# Mutating an antibody Fv against transcription factor Pcc1

The target is transcription factor Pcc1 from Candidatus Woesearchaeota.

Target sequence: MNYSVCVNAPFVEMLDTFKQEKLGGQRCDVVIKKDDDRLVFEVTAADSIALRATLNAITKLFTVCEKGNKL

Starting Fv, numbered sequentially along each chain: VH: QVQLKESGPGLVAPSQSLSITCTVSGFPLADLRIHWVRQPPGKGLEWLGMMLLLGRTAYNSALKSRLSISKDNSKSQVFLKMNSLQTDDTAMYYCASTLYIFGERKDYWGQGTSVTVSS VL: DIVMTQSPSSLAMSVGQKVTMNCKSSQSLYDKKFDTNYLAWYQQKPGQSPKLLIYFASNRASGVPDRFIGSGSGTDFTLTISSVEAEDLADYFCQQEFGFPLTFGGGTKVEIK

Structure prediction before any mutation:
């Protein structure tokens, strides 16, 4: 694994959105941790294509959470 | 506000294909999980398949060879296609969506569309 | 495929009684990564679309009365109606959301005497 990224999200409540989506795959691993009031996403990826795809998936799900909260 | 509505053919002859459209309003389709579920008269619920938020599809194992789910985000429509219909495919067909809002889950179900397969 | 078995298939209760129904899965629905059991309960009143009652085994969906209680873990799950009301006349379905294909139980029909 050649790339690593840590993403911090400010809302622990977002976790439920992520529970039903499979993140990661053969070339990428995603670990989600709670840290007090935030979620921490630890991403490791074998190459830049896998890294980009995984980050796009994570940020898409952030957007879905935010849009859903406006309902 | 979020609303789903199914539209289908009503009556279909055996061996023909079924096409049902789920029209979504009140939320962007691109940001919803969409499930298809059917219920034969007087019987239980049978999951047919879904589209996940990230674009993948999954199907009922027994029906997979006959099913196709697709969507058009610009029209806010999801499509269910089923081939080679038989009389035991007669059922109420539902589309449904699941959304997790901070701290809770909301499900939205269409009213269903009745499909009868008969000569 | 994960097989979901519900019991009993039907029951009848008087208003105010406690109703208990069970759902058993052919394999564990517990994901240790999220500390979560992927089991949902749906209510379907006559002539209506299904309505979500419980998700992740024990979480009440928005607007669901406190009398509906989901419990259990792993392979064994229970829906309890602590004091049944006339409006609870319905079919109740469990569904596993742990793995594809998603699968429903056969249902429990609840009648009110």
């Amino acid at each position: 694994m050649n790339y690593s990224v840590c993403v911090n999200a400010p809302f622990v409540e977002m976790l439920d959105t992520f529970k039903q989506e499979k993140l990661g795959g053969q070339r990428c691993d995603v670990v989600i941790k709670k840290d007090d009031d935030r979620l921490v996403f630890e991403v490791t990826a074998a190459d830049s294509i896998a890294l980009r795809a995984t980050l796009n998936a994570i940020t898409k799900l952030f957007t879905v959470c935010e849009k859903g909260n406006k309902l | 506000q979020v609303q789903l509505k199914e539209s289908g053919p009503g009556l279909v002859a055996p061996s023909q294909s079924l096409s049902i459209t789920c029209t979504v309003s009140g939320f962007p389709l691109a940001d919803l999980r969409i499930h298809w579920v059917r219920q034969p008269p007087g019987k239980g619920l049978e999951w047919l398949g879904m589209m996940l938020l990230l674009g993948r599809t999954a199907y009922n194992s027994a029906l997979k060879s006959r099913l196709s789910i697709s969507k058009d985000n610009s029209k806010s429509q999801v499509f269910l296609k089923m081939n080679s219909l038989q009389t035991d495919d007669t059922a109420m067909y539902y589309c449904a969506s699941t959304l997790y809002i901070f701290g809770e889950r909301k499900d939205y179900w269409g009213q269903g569309t009745s499909v009868t397969v008969s000569s | 495929d994960i097989v979901m078995t519900q019991s009993p298939s039907s029951l009848a209760m008087s208003v105010g009684q406690k109703v208990t129904m069970n759902c058993k899965s052919s394999q564990s629905l517990y994901d240790k990564k999220f500390d979560t059991n992927y089991l949902a309960w749906y209510q379907q009143k006559p002539g209506q679309s299904p309505k979500l009652l419980i998700y992740f085994a024990s979480n009440r969906a928005s607007g669901v009365p406190d009398r509906f209680i989901g419990s259990g873990s792993g392979t064994d799950f229970t829906l309890t109606i602590s004091s049944v009301e006339a409006e609870d006349l319905a079919d109740y379905f469990c569904q596993q959301e742990f793995g594809f294909p998603l699968t429903f139980g056969g249902g429990t029909k609840v009648e009110i005497k």

All structures and binding outcomes here are predictions, with no experimental measurement behind them.

## Heavy-chain I101S

In silico, heavy-chain I101S should not alter affinity for the target. In the parent, this CDR-H3 isoleucine lies against target G68 and N69. The small, polar serine only grazes target T17 in a shifted pose, while heavy-chain F102 picks up target V64. The isoleucine's contacts seem replaceable, and the parent stays.

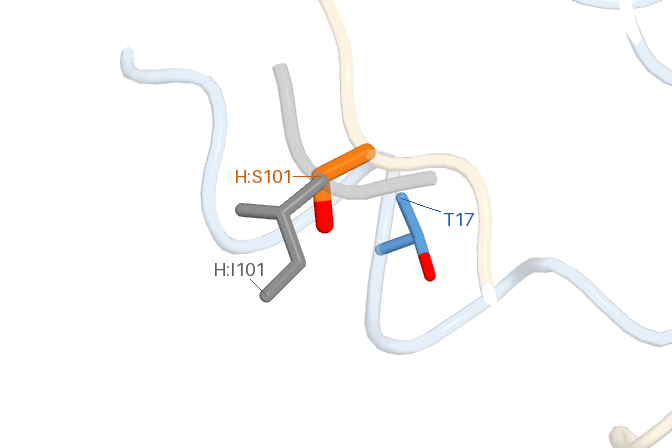
Heavy-chain I101S near target T17, with the old binder laid onto the new pose, the old side chain gray, the new one orange and target residues blue. Throughout, dashed lines are the polar contacts of just the one model drawn; the text goes by what most predictions agree on, which may be fewer bonds.

## Heavy-chain I101V

With heavy-chain I101V, predicted binding appears unaffected. Valine keeps the branched, hydrophobic character, yet it too leaves target G68 and N69 and just brushes T17. The pose shifts, and light-chain D31 and K33 form salt bridges with target K70 and E66, to no net benefit. Position 101 looks tolerant, and the parent is kept.

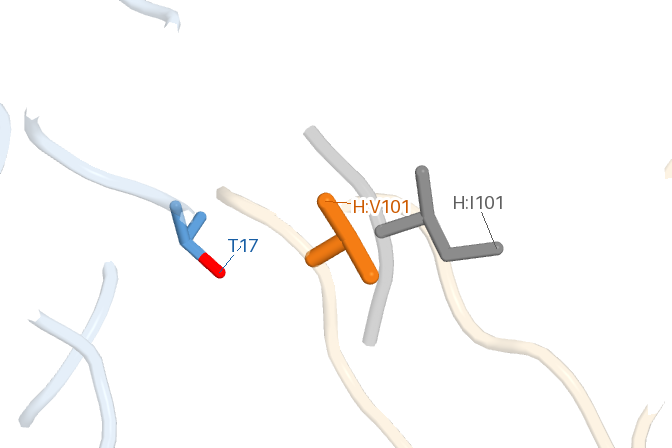
Heavy-chain I101V near target T17, with the old binder laid onto the new pose.

## Heavy-chain R56N

Heavy-chain R56N against the parent: the advantage in predicted binding goes to the mutant. Both side chains at this CDR-H2 position make only glancing contact with target K22, but the pose shifts. Heavy-chain R33 gains a salt bridge to target D16 and a hydrogen bond to T17, while heavy-chain F102 leaves target M14 and C65. Removing a positive charge beside a lysine may ease repulsion and let the Fv settle differently. This mutant becomes the parent.

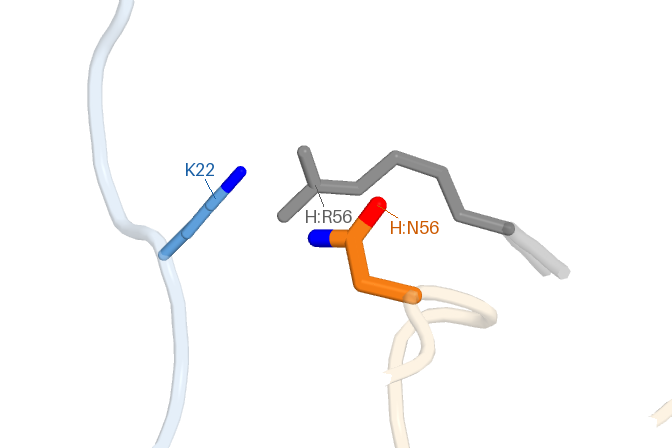
Heavy-chain R56N beside target K22.

## Heavy-chain L99G

The heavy-chain L99G mutant is predicted to bind as well as the parent. This CDR-H3 leucine only skims target L71, and glycine makes no lasting contact. Heavy-chain R33 trades its salt bridge with target D16 for one with E21. The leucine apparently contributes little, and the parent is unchanged.

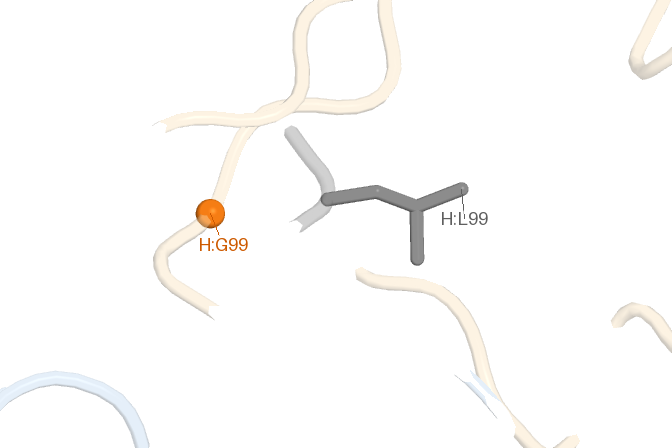
Heavy-chain L99G, with the old binder laid onto the new pose and no target residue close enough to draw.

## Light-chain F34L

Light-chain F34L is worth a look, because it improves predicted binding. The CDR-L1 phenylalanine spreads over target L15, I32, K33, K34 and L39, whereas leucine touches just I32 and K33. However, light-chain K33 now forms a backbone-to-backbone hydrogen bond with target K34, and light-chain Y38 bonds to the backbone of target L15. A smaller hydrophobic side chain may let the loop sit better against the target's strand. L34 is carried forward.

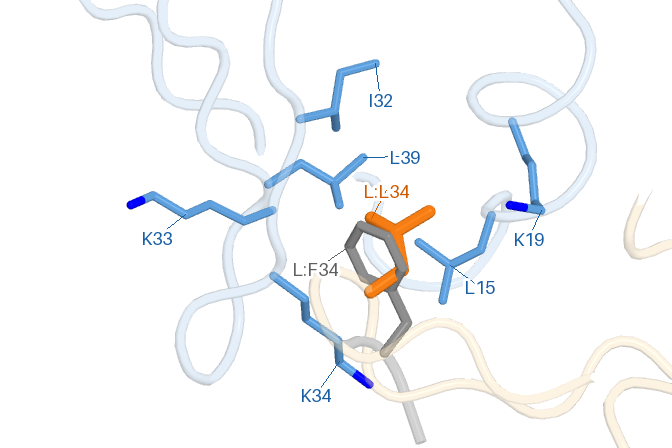
Light-chain F34L among target L15, K19, I32, K33, K34 and L39.

## Heavy-chain Y100W and light-chain L34D

Owing to heavy-chain Y100W and light-chain L34D together, the modelled complex weakens greatly. In CDR-H3, tryptophan keeps the tyrosine's contacts with target E13, M14 and D16 but loses the hydrogen bond to the E13 backbone. The aspartate leaves target I32 and K33 for L15 and a salt bridge with K19. Heavy-chain R105 also loses its salt bridge to target D16, and heavy-chain M50 parts from target Q20.

A charge may be costly on this partly hydrophobic patch, though either mutation could be responsible. Neither is kept.

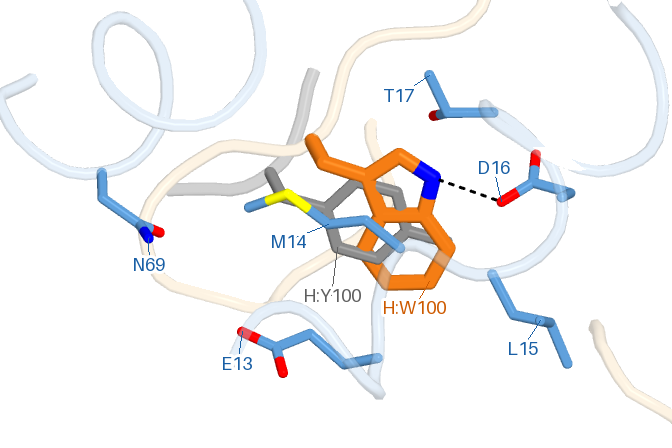
Heavy-chain Y100W with target E13, M14, D16 and their neighbors.

## Heavy-chain F102K

By computation, heavy-chain F102K should leave affinity where it is. The CDR-H3 phenylalanine rests on target L71, while lysine finds no stable partner. Such a drastic swap making no difference suggests that this contact is peripheral. The parent stays.

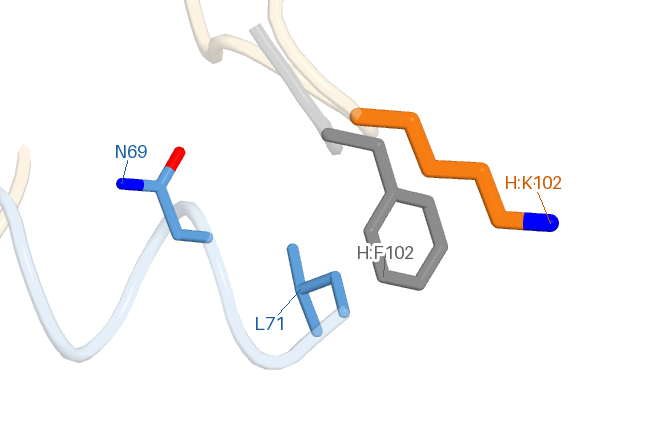
Heavy-chain F102K near target N69 and L71.

## Light-chain F98K

In the presence of light-chain F98K, predicted binding appears sharply diminished. The CDR-L3 ring lies against target K19, and the new lysine makes no steady contact. Heavy-chain M50 loses target Q20, and light-chain Y38 loses its bond to the target L15 backbone. A ring can cushion a lysine's hydrocarbon stem, whereas a second lysine probably repels it. The mutation is dropped.

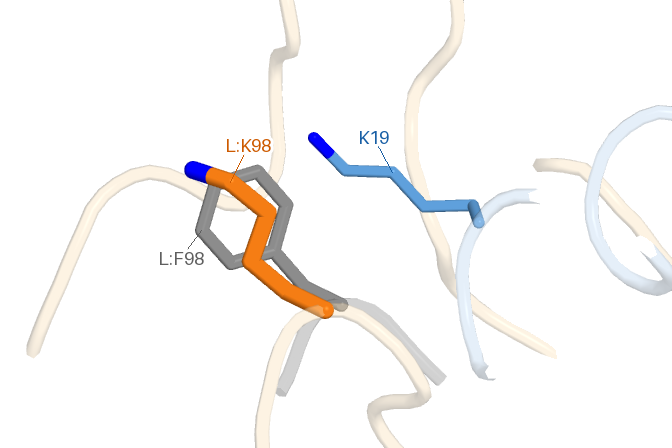
Light-chain F98K beside target K19.

## Heavy-chain L53F

Between heavy-chain L53F and the parent, predicted binding favors the parent. This CDR-H2 leucine hydrogen-bonds through its backbone to target E21 and nestles against E21, L61 and V64. Phenylalanine keeps all of this and adds target T17, but heavy-chain D31 loses its contact with target V64. The ring may be too bulky for the site, nudging its neighbors away. L53 is retained.

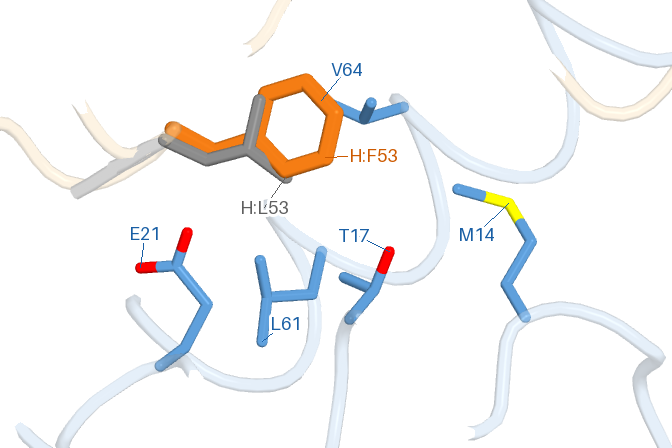
Heavy-chain L53F among target T17, E21, L61 and V64.

## Heavy-chain D31V/L99I

The heavy-chain D31V/L99I mutant is predicted to be a far weaker binder than the parent. In CDR-H1, valine still touches target V64 and K67 but cannot form the aspartate's salt bridge with K67. At 99, isoleucine gives up the leucine's faint contact with target G68 and L71. Heavy-chain M50, L54 and Y100 also lose contact with target Q20, E21 and E13, respectively.

Since glycine was tolerated at 99, the lost salt bridge is the likelier cause, though D31V is not tested alone. Both mutations are discarded.

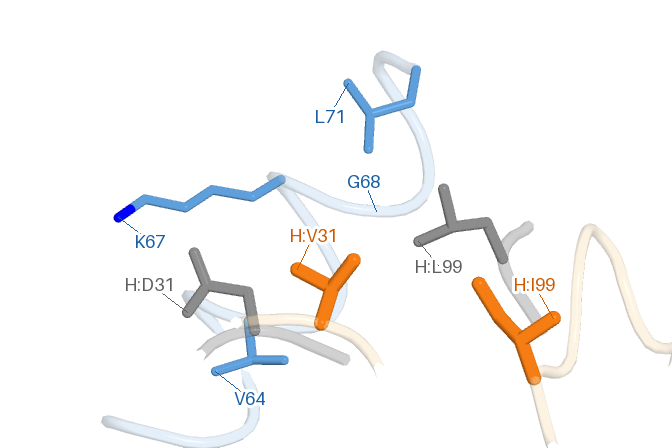
Heavy-chain D31V/L99I near target V64, K67, G68 and L71.

## Heavy-chain L52K and light-chain F100Q

The pairing of heavy-chain L52K and light-chain F100Q deserves attention, because it severely impairs predicted binding. In the parent, the CDR-H2 leucine meets target Q20 and E21, and the CDR-L3 phenylalanine also meets Q20. The mutant cannot be placed reliably on the target, so its contacts are unknown. The two chains may need to enclose Q20 with nonpolar groups, but the mutations' effects cannot be separated. The parent stays.

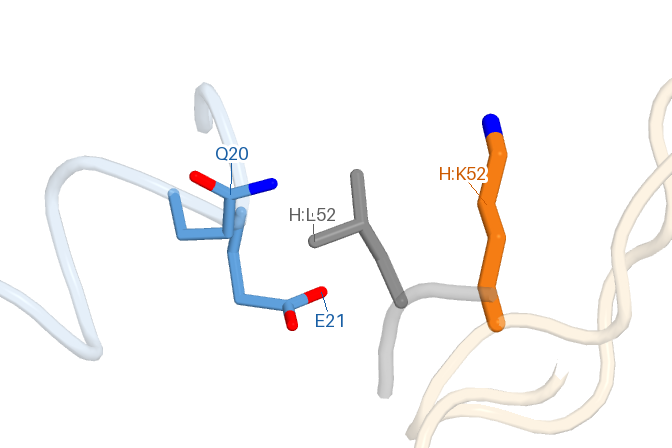
Heavy-chain L52K near target Q20 and E21.

## Light-chain L34Y

With light-chain L34Y, the modelled complex weakens markedly. Leucine touches target I32 and K33; tyrosine reaches L15, K19 and I32 and hydrogen-bonds to the I32 backbone. Meanwhile, light-chain K33 loses its backbone bond with target K34, and light-chain T36 leaves target L15. That backbone bond was also absent with phenylalanine at 34, suggesting that a ring here holds the loop out of position. L34 is kept.

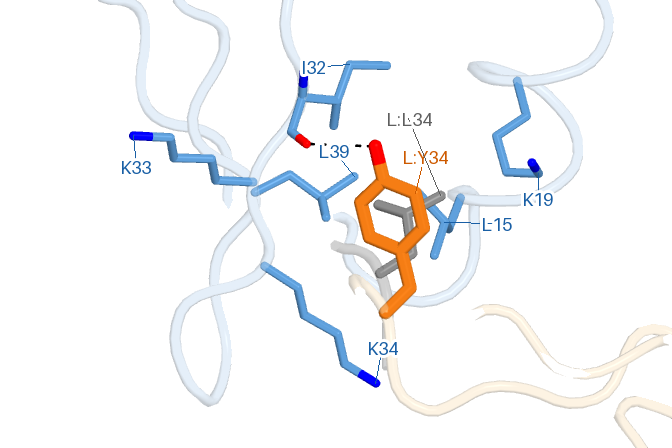
Light-chain L34Y among target L15, K19, I32, K33 and K34.

## Heavy-chain L53I and light-chain Y38F/F98Y

In silico, heavy-chain L53I with light-chain Y38F/F98Y should raise affinity. I53 preserves the leucine's contacts with target E21, L61 and V64, including the backbone bond. In CDR-L1, F38 gives up the hydrogen bond to target L15 but stays against L15 and K19 and adds D16. Y98 keeps a ring on target K19.

Each mutation roughly conserves size and character, so the gain may reflect a finer fit, though none can be credited individually. All three enter the parent.

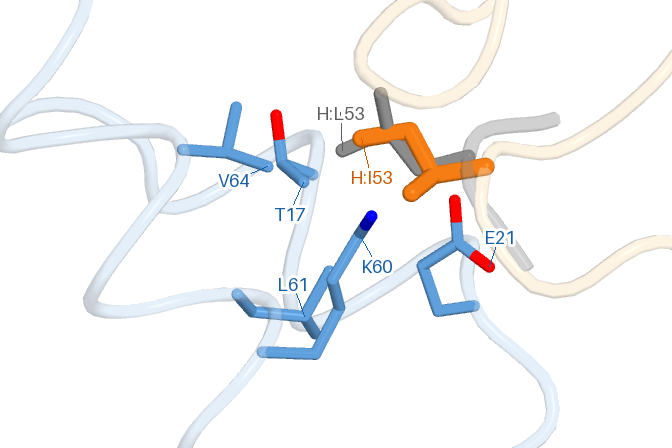
Heavy-chain L53I among target T17, E21, K60, L61 and V64.

## Light-chain N59T

Modelled binding appears unchanged in the presence of light-chain N59T. Neither residue at this CDR-L2 position makes lasting contact with the target. Heavy-chain R33 and L99 gain contacts with target D16 and L71, without evident benefit. The parent is retained.

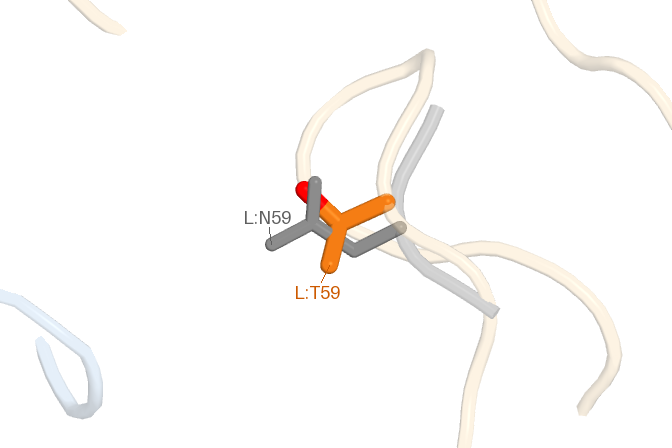
Light-chain N59T, with no target residue close enough to draw.

## Heavy-chain N56E/T98N/F102Y

Heavy-chain N56E/T98N/F102Y against the parent: the parent has the advantage in predicted binding. N56 now rests on target K22, and glutamate only grazes it despite the opposite charge. In CDR-H3, N98 replaces a faint contact with target D16 by a hydrogen bond to Q20, and Y102 adds a hydrogen bond to the phenylalanine's contacts with target N69.

However, heavy-chain R33 loses its salt bridge to target D16. L99G broke that bridge harmlessly, but there R33 found target E21 instead. An unreplaced bridge may explain the loss, though the responsible mutation is unclear. None is kept.

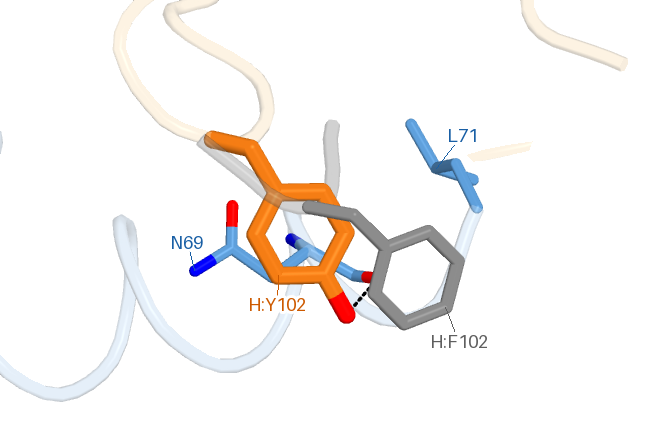
Heavy-chain F102Y near target N69 and L71.

## Heavy-chain R33Y and light-chain L34M

The mutant carrying heavy-chain R33Y and light-chain L34M is computed to bind much more weakly than the parent. The CDR-H1 arginine ties together target D16, T17 and Q20 through a salt bridge and hydrogen bonds. The mutant adopts a different pose, with Y33 against target M14, T17 and N69 to L71, and M34 moved from target I32 and K33 to V12 and E13. Losing the arginine's polar network plausibly unseats the Fv, although methionine may contribute. The parent stays.

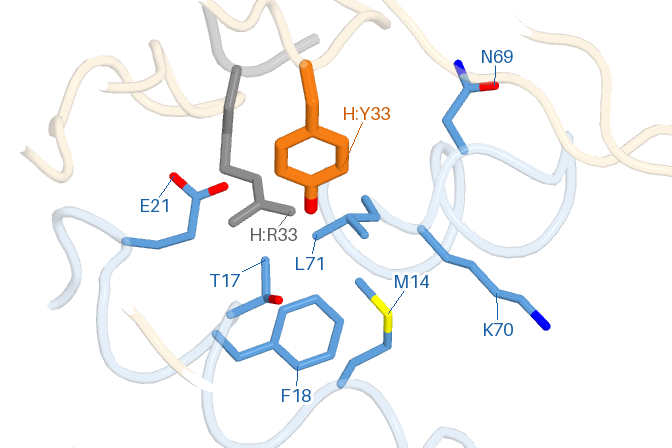
Heavy-chain R33Y among target M14, T17, N69, K70 and L71.

## Light-chain K33N/L102Q

Light-chain K33N/L102Q merits a look, because it improves predicted binding. In CDR-L1, asparagine drops the lysine's contact with target V31 but keeps target K33 and the backbone bond to K34. In CDR-L3, glutamine just brushes target Q20, as leucine did. Light-chain L34 gains target L15, and heavy-chain R33 leans toward target Q20. Removing a positive charge beside two target lysines may help, but neither mutation is isolated. Both are carried forward.

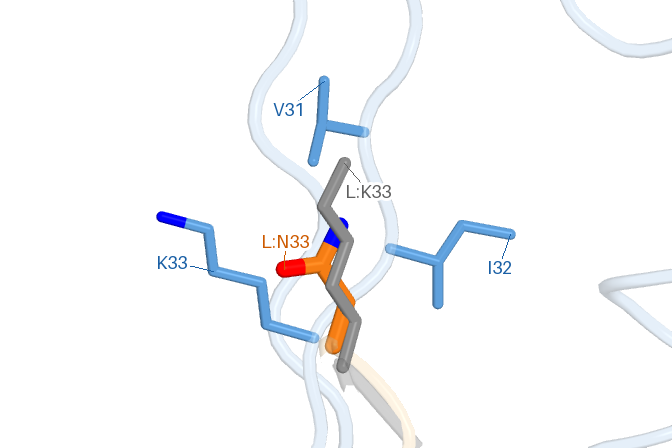
Light-chain K33N beside target V31, I32 and K33.

## The final design

The best design carries heavy-chain L53I/R56N and light-chain K33N/F34L/Y38F/F98Y/L102Q. It is predicted to bind far better than the starting Fv, with a confidently modelled interface.

Final sequence: VH: QVQLKESGPGLVAPSQSLSITCTVSGFPLADLRIHWVRQPPGKGLEWLGMMLILGNTAYNSALKSRLSISKDNSKSQVFLKMNSLQTDDTAMYYCASTLYIFGERKDYWGQGTSVTVSS VL: DIVMTQSPSSLAMSVGQKVTMNCKSSQSLYDKNLDTNFLAWYQQKPGQSPKLLIYFASNRASGVPDRFIGSGSGTDFTLTISSVEAEDLADYFCQQEYGFPQTFGGGTKVEIK

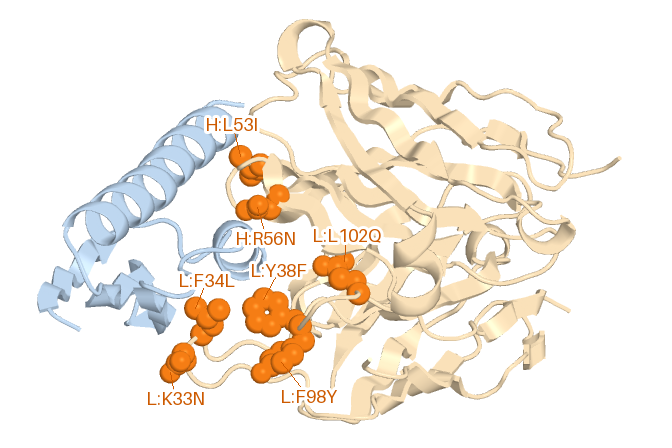
The final complex, with the target pale blue, the binder pale orange and side chains that differ from the start as orange spheres.

## What Pcc1 wants from a binder

The interface centers on target L15 to K22. Here the predictions favor arginine at heavy-chain 33, engaging target D16, T17 and Q20, with heavy-chain Y100 and R105 also holding D16. They favor nonpolar heavy-chain L52 and light-chain F100 around target Q20, and aromatic rings at light-chain 38 and 98 near target K19. Much of this evidence comes from combined mutations, so individual roles remain inferences.

On one flank, target L61 and V64 suit leucine or isoleucine at heavy-chain 53, and target K67 pairs with heavy-chain D31. On the other, the strand from target I32 to K34 suits leucine at light-chain 34 and a backbone hydrogen bond from light-chain 33. Heavy-chain 99, 101 and 102 and light-chain 59 tolerate the single mutations tried.

The predictions disfavor rings at heavy-chain 53 and light-chain 34, and positive charges facing the target's lysines, as at heavy-chain 56, light-chain 98 and perhaps light-chain 33. They also caution against adding a contact at the expense of a neighbor's salt bridge or backbone hydrogen bond.